# A minibinder for an epimerase/dehydratase from Natronococcus amylolyticus

Where helices flank an exposed strand, a binder must satisfy backbone hydrogen bonds and cover nonpolar side chains without stranding nearby polar groups. Such a site is found on this NAD-dependent epimerase/dehydratase from Natronococcus amylolyticus. Every structure and outcome described here comes from prediction, and nothing has been measured.

Target sequence: MYPPRGFDYIDETVEPACPKSAVYYRTKWEAHYEVARPLLDDGLPLVIVQPGVVYGPGDKSYGSIRGMFRNYLRGDLPMIPRNHYVPWDHVGDIAAGHLRAMEREAPGETYIISGKPRDAVDVLECAEEITGVSVPRVVSPKVFAGLASIMGITERIVPLPEGFEAEALRFFTDVRWPVDNSKASEELGITHRPLEEGLRDYLEWELAQLDMRGDAKGEPREVAP

Starting binder, 63 residues: MSLPEEVMKAYNENKDKSAEELNKVIMKILQSDPKIGAEPPPPELRKGKKWFILTIFFKYFSS

Predicted structure:
């Protein structure tokens, strides 16, 4: 949706240039500026909502975020880059944000409904406290970008495991998206659960999914409320 | 025809029909594009409403 850097904060008034860093960032920019905004400008009665990176129980997708967590839990995630600073949102809080936008009945509005951003390393440190599975080696963004380039060449020759395709690695580029959700907080009353609470809920669900297939290496730690 | 043009054509052709009929036509077109997170409102909130929510993620999850 946004270029990787260049923001003190991001709100609904920011109109970014089309990002060139990864296909799906560009695809999200296109969805907003080539589909949603023209429809709004042409008078379709719509509300645009913008969640962050969504995680949580019941995810039937095998996208890059779920793939990262599954590889982490299996002990198959060899590294995580620094400086991947984005909002990480529990699916339940995003669903509630959608319902609040529907109840508001304000067509023509755009809302950032994401929570406060966190670094991906901090997310996995929280996951380690929950599951006991070690945070993988932390590497520089440049090392990670170099690996993505190598995998882009390699995948033309051999198939790569889930989560190691070049485009999946480019998802975890050096980005800083300091989103400000104050419009949605004030107008919609949205809230976001603490990361530890949301990750516990998700990771317990994902470990159960992996146990049905025998892939798990960690177990959730019992934590007093 | 672009996706916005297709949606607006369908909207203008169907805006005088019931909200149920209009929403069904519009959501079918919007949901045909995987870049767009278009979801109908829950049935209990949908009654008579002729407006839409489009979800634009900061990041697209790859298929």
């Amino acid at each position: 949706m946004y270029p990787p850097r260049g923001f003190d904060y991001i709100d609904e008034t920011v109109e970014p240039a089309c990002p060139k860093s990864a296909v799906y960032y560009r695809t999200k920019w296109e969805a907003h500026y080539e589909v949603a905004r023209p429809l709004l400008d042409d008078g379709l009665p719509l509300v645009i909502v913008q969640p962050g990176v969504v995680y949580g129980p019941g995810d039937k997708s095998y996208g890059s975020i779920r793939g990262m967590f599954r590889n982490y839990l299996r002990g198959d995630l060899p590294m995580i880059p620094r400086n991947h600073y984005v909002p990480w949102d529990h699916v339940g809080d995003i669903a509630a944000g959608h319902l609040r936008a529907m109840e508001r009945e304000a067509p023509g509005e755009t809302y950032i409904i994401s929570g406060k951003p966190r670094d991906a390393v901090d997310v996995l440190e929280c996951a380690e406290e929950i599951t006991g599975v070690s945070v993988p080696r932390v590497v520089s963004p440049k090392v990670f970008a170099g690996l993505a380039s190598i995998m882009g060449i390699t995948e033309r020759i051999v198939p790569l495991p889930e989560g190691f395709e070049a485009e999946a690695l480019r998802f975890f580029t050096d980005v800083r998206w300091p989103v400000d959700n104050s419009k949605a907080s004030e107008e919609l009353g949205i809230t976001h659960r603490p990361l530890e609470e949301g990750l516990r809920d998700y990771l317990e669900w994902e470990l159960a999914q992996l146990d049905m297939r025998g892939d798990a290496k960690g177990e959730p730690r019992e934590v007093a409320p | 025809m672009s996706l916005p043009e297709e949606v607006m054509k369908a909207y203008n052709e169907n805006k005088d029909k019931s909200a149920e009929e209009l929403n069904k036509v519009i959501m079918k077109i919007l949901q045909s594009d995987p870049k767009i997170g278009a979801e109908p409102p829950p049935p209990e909130l949908r009654k008579g409403k002729k407006w839409f929510i489009l979800t634009i993620f900061f990041k697209y999850f790859s298929s």

The binder's first helix rests against target Val35, Leu39 and Leu44, while its strand, Phe52 to Ile56, pairs with the target backbone from Pro45 to Val49. Each trial swaps binder residues in the current lead, initially this design.

1. Phe52 to Tyr and Ile56 to Thr leave the prediction about level. Both strand residues keep their backbone hydrogen bonds, which need no particular side chain. Tyr52 still covers target Leu44 and Pro45, while the smaller Thr56 retains target His32 but loses Ala31. The starting design stays.

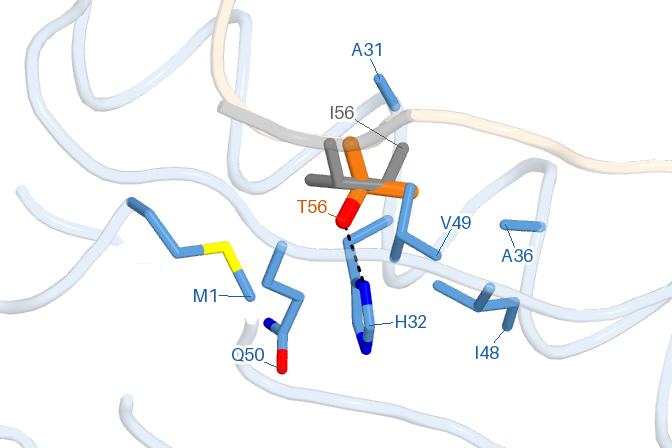
Ile56 to Thr near target Ala31, His32 and Val49, with the old side chain gray, the new one orange and target residues blue. Each close-up shows one of several predicted models, with close polar atoms joined by dashes; the text counts only contacts that most of the models share.

2. Met8 to Leu, Thr55 to Ile and Tyr60 to Phe come out behind, with no reliable placement of the binder. Helical Met8 had touched target Leu39, Asp42 and Leu44, and loop residue Tyr60 target Tyr24 and Lys28. Isoleucine cannot make the hydrogen bond from Thr55 to target His98, one possible cause.

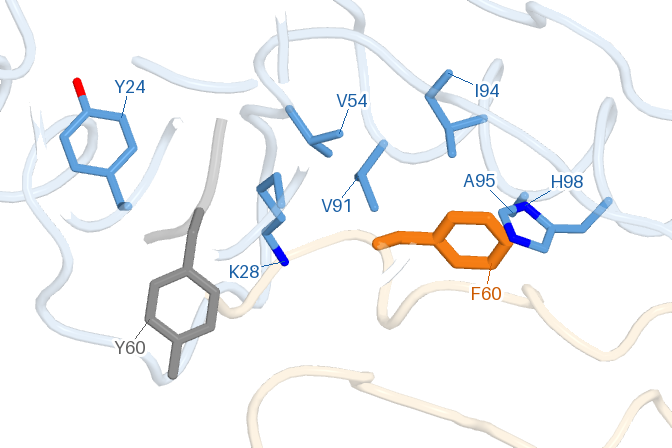
Tyr60 to Phe, overlaid on the earlier pose, near target Tyr24 and Lys28.

3. Lys35 to Arg, Ile36 to Val and Leu54 to Ala make little predicted difference and are not kept. In the loop, Arg35 adds salt bridges to target Glu30 and Glu34, while Val36 loses target Ala31. Ala54 keeps its strand pairing but no longer reaches target Ala36 or Leu46. Gains and losses may cancel.

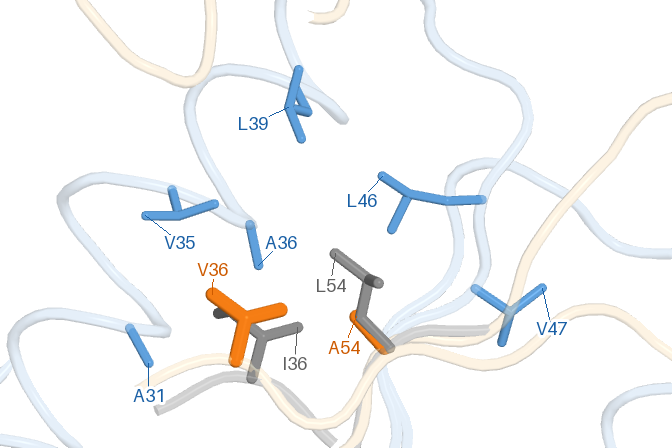
Leu54 to Ala and Ile36 to Val beside target Ala31, Val35, Ala36 and Leu46.

4. With Leu54 to Asn and Phe57 to Tyr, the design falls behind and has no dependable pose. Leu54 had lain against target Ala36 and Leu46, and Phe57 against target Pro51. Since alanine was tolerated at 54, a polar amide in nonpolar surroundings may matter more than lost bulk, though Tyr57 could also be responsible.

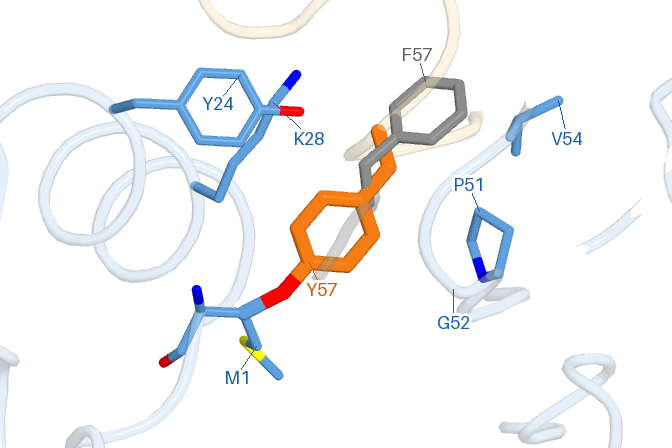
Phe57 to Tyr near target Pro51, Gly52 and Val54.

5. Phe58 to Leu and Lys59 to Tyr come out ahead in the prediction and give a new lead. Phe58, just beyond the strand, had touched target Gly52, whereas Leu58 forms backbone hydrogen bonds with target Met1 and Pro51. Lys59 had only grazed target Lys28. Tyr59 settles among target Tyr25, Val53, Val86, Phe171 and Trp177, hydrogen bonding to His84 and the Phe171 backbone. Engaging this aromatic patch probably helps, but neither swap is tested alone.

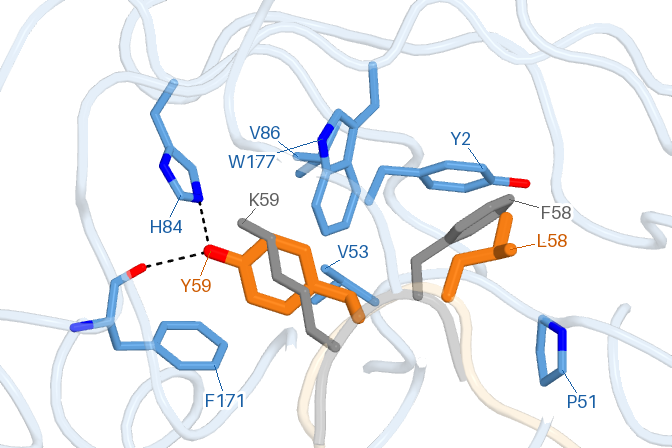
Phe58 to Leu and Lys59 to Tyr with target Pro51, His84, Phe171 and Trp177.

6. Lys49 to Arg, Phe52 to Tyr and Tyr59 to Leu finish behind the current lead. Arg49 preserves a salt bridge to target Glu105, but Tyr52 loses its packing on target Pro45. Leu59 stays in the aromatic patch without tyrosine's hydrogen bonds, which may cost something in this design.

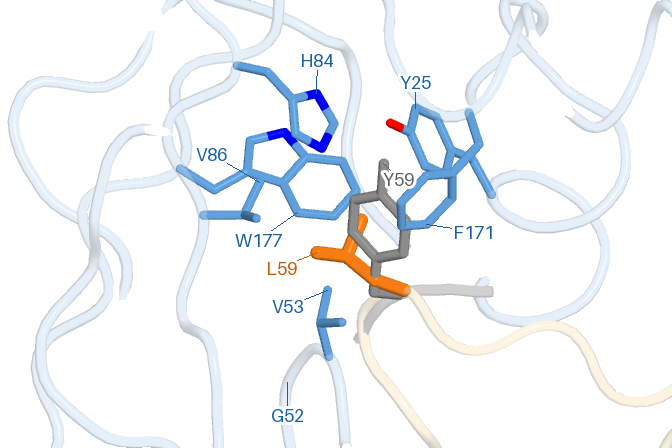
Tyr59 to Leu among target Tyr25, His84, Phe171 and Trp177.

7. Glu39 to Lys, Arg46 to Met and Ile56 to Gln move ahead, and all are carried forward. Loop position 39 gives up its contact with target Met102, and 46 has no steady partner before or after. Gln56 keeps the strand pairing and its packing on target Ala36 and Ile48, and adds a hydrogen bond to the target's His32 backbone. That bond is a plausible source of the gain, which comes although Tyr59 loses its bond to target His84.

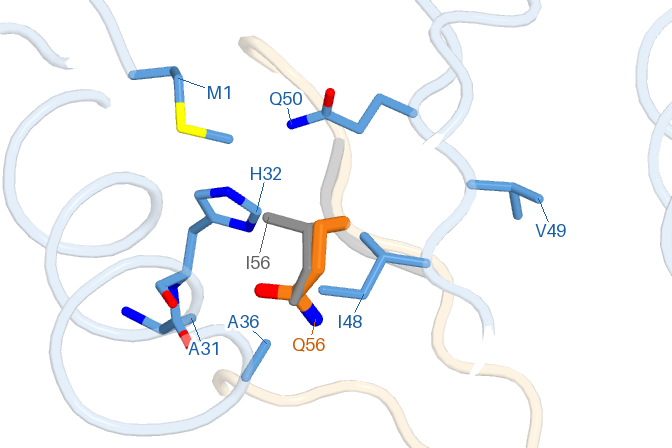
Ile56 to Gln beside target His32, Ala36, Ile48 and Val49.

8. Pro4 to Tyr, Thr55 to Ser and Tyr59 to Trp land far behind. Helical Tyr4 gains a hydrogen bond to target Asp42, but binder Val7 and Met8 lose target Leu44. Ser55 keeps the bond to target His98 while releasing Val49 and Pro51. Trp59 all but leaves the aromatic patch, perhaps because its larger ring does not fit.

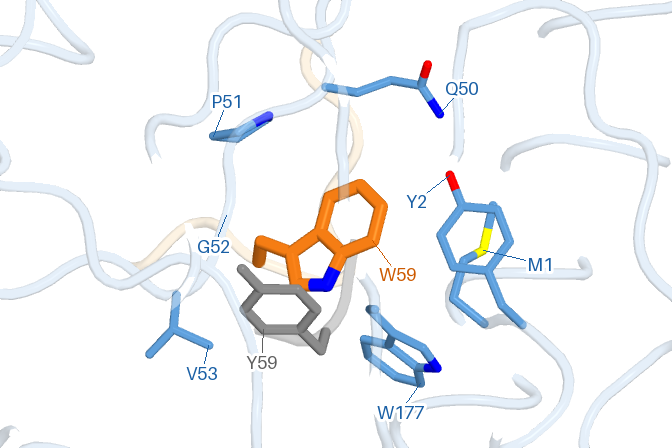
Tyr59 to Trp with target Gly52, Val53 and Trp177.

9. Asn23 to Gln, Asp33 to Asn and Tyr59 to Lys come out about even, so the lead stands. Positions 23, in the second helix, and 33, in a loop, make no lasting target contact. Lys59 retains only target Phe171 from tyrosine's broad footprint, while binder Leu58 picks up target Val179.

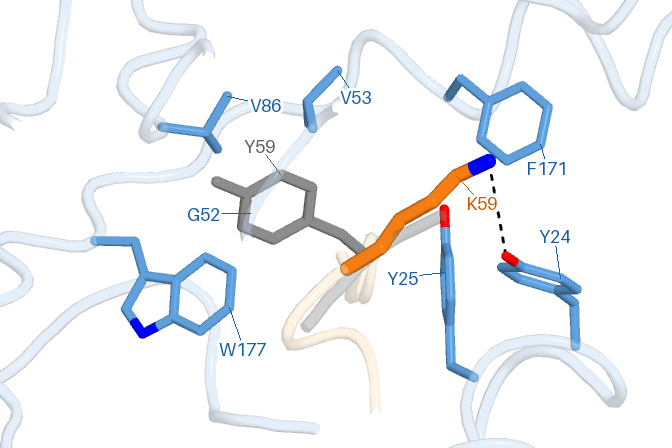
Tyr59 to Lys near target Tyr24, Phe171 and Trp177.

10. Asp33 to Asn and Tyr59 to Lys, on their own, come out behind. Yet Lys59 now hydrogen bonds to target Tyr25 and touches Val53, His84, Phe171 and Trp177. Only the absence of binder Gln23 separates this variant from the previous one, and the contacts do not explain the difference.

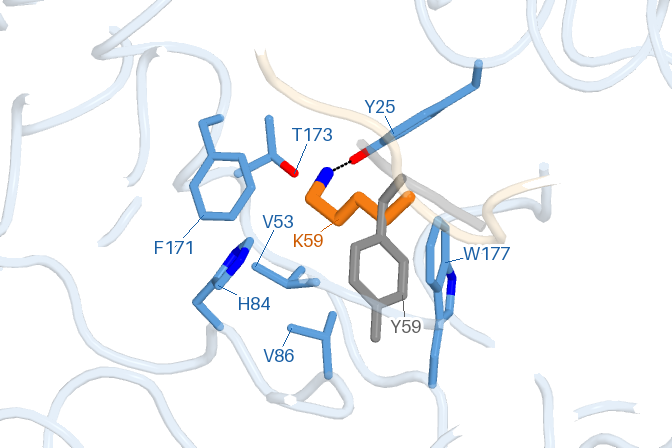
Tyr59 to Lys with target Tyr25, His84, Phe171 and Trp177.

11. Asn23 to Gln, Pro43 to Lys and Tyr59 to Lys come out ahead and become the current lead. Neither 23 nor loop position 43 holds a steady target contact. Lys59 hydrogen bonds to target Tyr24 and lies against Tyr25, Val53, Phe171 and Trp177, surroundings that can suit its long hydrocarbon stem and charged tip. Binder Leu58 gains target Ile112, and binder Phe61 gains target Pro16. Compared with trial 9, the design has Lys43 and retains Asp33, so an indirect effect of these loop positions seems likely.

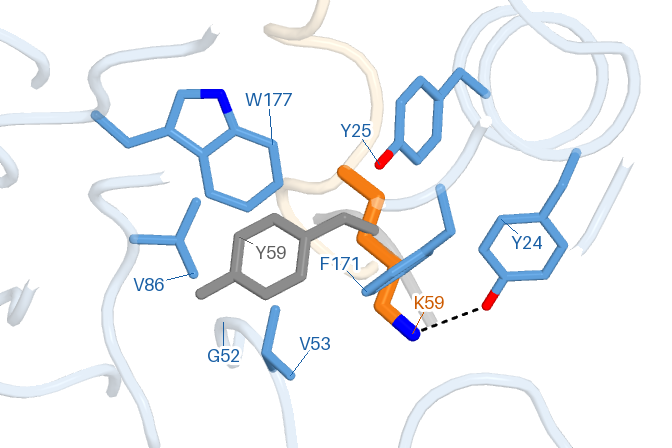
Tyr59 to Lys among target Tyr24, Tyr25, Val53, Phe171 and Trp177.

12. The prediction hardly moves for Leu3 to Ile and Lys59 to Leu, and neither is adopted. Helical Ile3 loosens the contact with target Val35. Leu59 covers the same target residues as lysine without the bond to Tyr24, suggesting that packing does much of the work here.

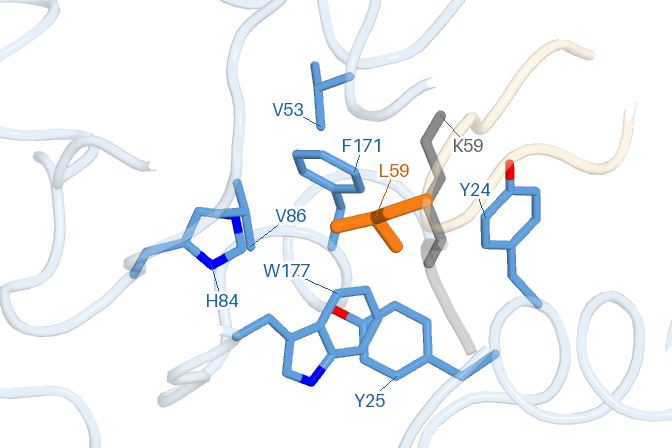
Lys59 to Leu among target Tyr24, Tyr25, Phe171 and Trp177.

13. Ile53 to Trp, Tyr60 to Met and Ser62 to Phe drop far behind. On the strand, Trp53 trades target Val49 for Val47 and His98. In the current lead, Tyr60 packs against target Pro16, Pro19, Lys28, Trp29 and Tyr33 and hydrogen bonds to His32 and Gln50. Met60 touches only target Tyr24 and Lys28, and Phe62 loses serine's contact with target Tyr25. The binder's tail appears to lose its anchorage.

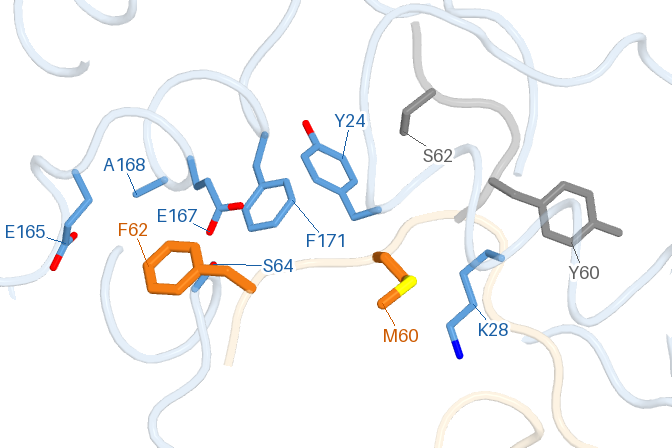
Tyr60 to Met and Ser62 to Phe, with the old binder overlaid on the new pose, showing target Tyr24, Lys28 and Phe171.

14. Phe52 to Tyr, Ile53 to Glu and Gln56 to Glu trail by a wide margin, and the pose becomes uncertain. Glu53 would put charge where isoleucine met target Val49 and Met102. Ionized Glu56 cannot donate a side-chain hydrogen bond to the target's His32 backbone as glutamine can. The acids are likelier causes than Tyr52, which was tolerated in trial 1.

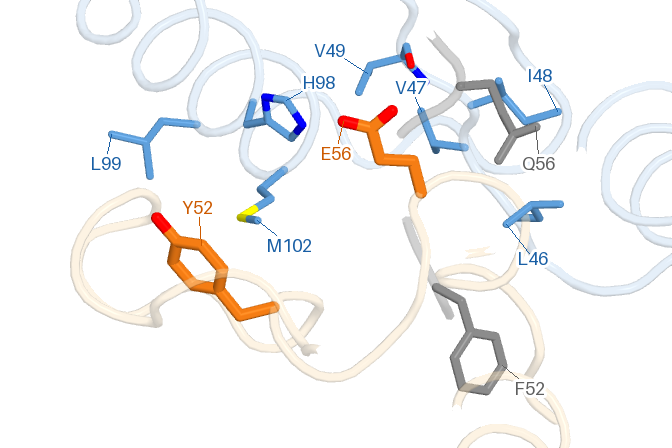
Gln56 to Glu and Phe52 to Tyr, overlaid on the earlier pose, with target Leu46, Val47, Ile48 and Val49.

15. After Lys50 to Ile, Phe52 to Thr and Leu58 to Val, the design is far behind and cannot be placed with confidence. Lys50 had only brushed target Pro45. Thr52 offers less cover for target Leu44 and Pro45, and Val58 has less reach toward target Gln50 and Ile112. Shortening side chains at both ends of the strand may undermine it.

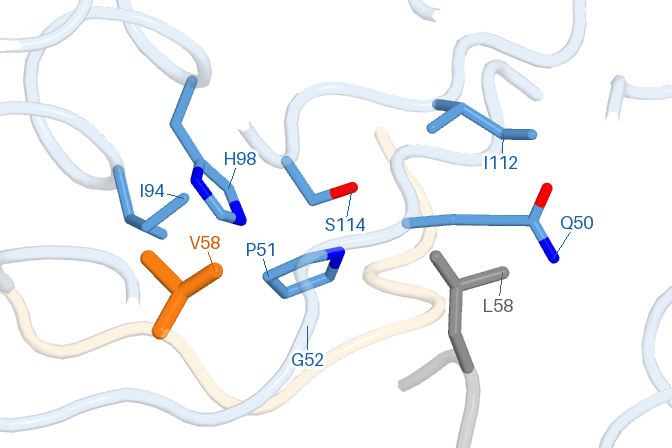
Leu58 to Val, overlaid on the earlier pose, near target Gln50, Pro51 and Ile112.

16. Phe52 to Lys and Ser62 to Ala also come out far behind, with no trustworthy pose. Ala62 removes a hydroxyl near target Tyr25, while Lys52 replaces the ring on target Leu44 and Pro45 with a flexible, charged chain. Together with the previous trial, this suggests that 52 needs a ring, without isolating the effect.

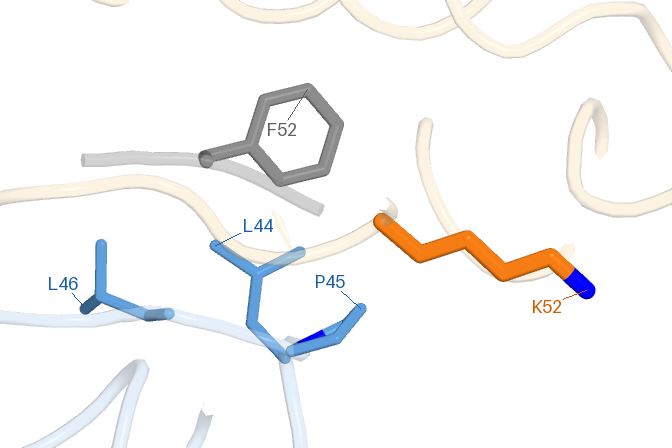
Phe52 to Lys, overlaid on the earlier pose, beside target Leu44, Pro45 and Leu46.

17. Ile36 to Val, Ser62 to Lys and Ser63 to Ile end up behind in the prediction. Val36 again loses target Ala31. Lys62 leaves target Tyr25, and Ile63 loses serine's contact with target Pro4 and backbone hydrogen bond to Ser21. Binder Lys59 also parts from target Tyr24, so the larger side chains may displace the tail.

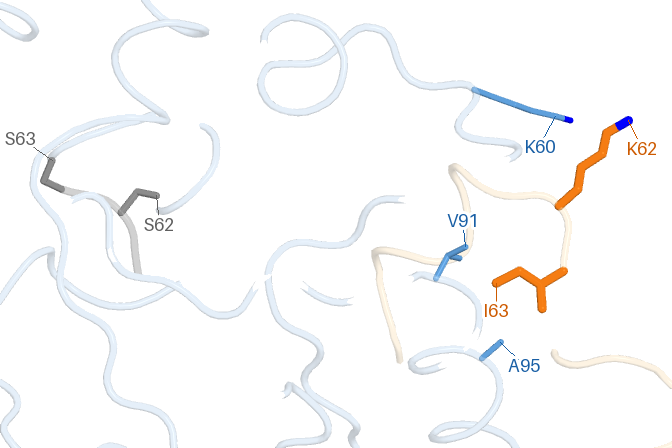
Ser62 to Lys and Ser63 to Ile, with the old binder overlaid on the new pose, showing target Lys60, Val91 and Ala95.

The best design is that of trial 11, which has a confidently predicted interface and comes out far ahead of the start. It carries Gln23, Lys39, Lys43, Met46, Gln56 and Leu58, with position 59 back at its original lysine.

Final binder: MSLPEEVMKAYNENKDKSAEELQKVIMKILQSDPKIGAKPPPKELMKGKKWFILTQFLKYFSS

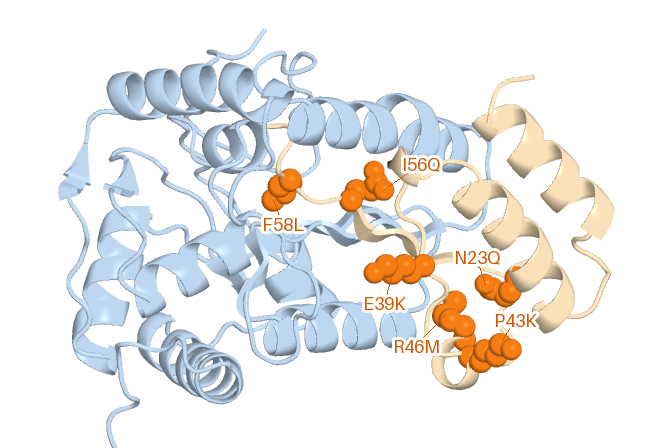
The final complex, with the target pale blue, the binder pale orange and side chains that differ from the start as orange spheres.

The predictions favor a binder strand paired with target Pro45 to Val49, supported by nonpolar helix residues over target Leu39 and Leu44 and by binder Trp51 against target Val47 and Met102. Along the strand they favor an aromatic ring at 52, isoleucine at 53, a nonpolar residue at 54, threonine at 55 for target His98, and glutamine at 56 for the target's His32 backbone.

Beyond the strand, they favor Leu58, a hydrogen-bonding ring at 60, Phe61 against target Pro16 and Trp177, and small serines at 62 and 63. Position 59 can meet the target's aromatic patch with tyrosine, lysine or leucine, depending on the rest of the binder. The swaps to avoid, each implicated only in combination with others, are acids at 53 and 56, asparagine at 54, loss of the ring at 52 or 60, tryptophan at 53 or 59, and bulky residues at the end of the tail.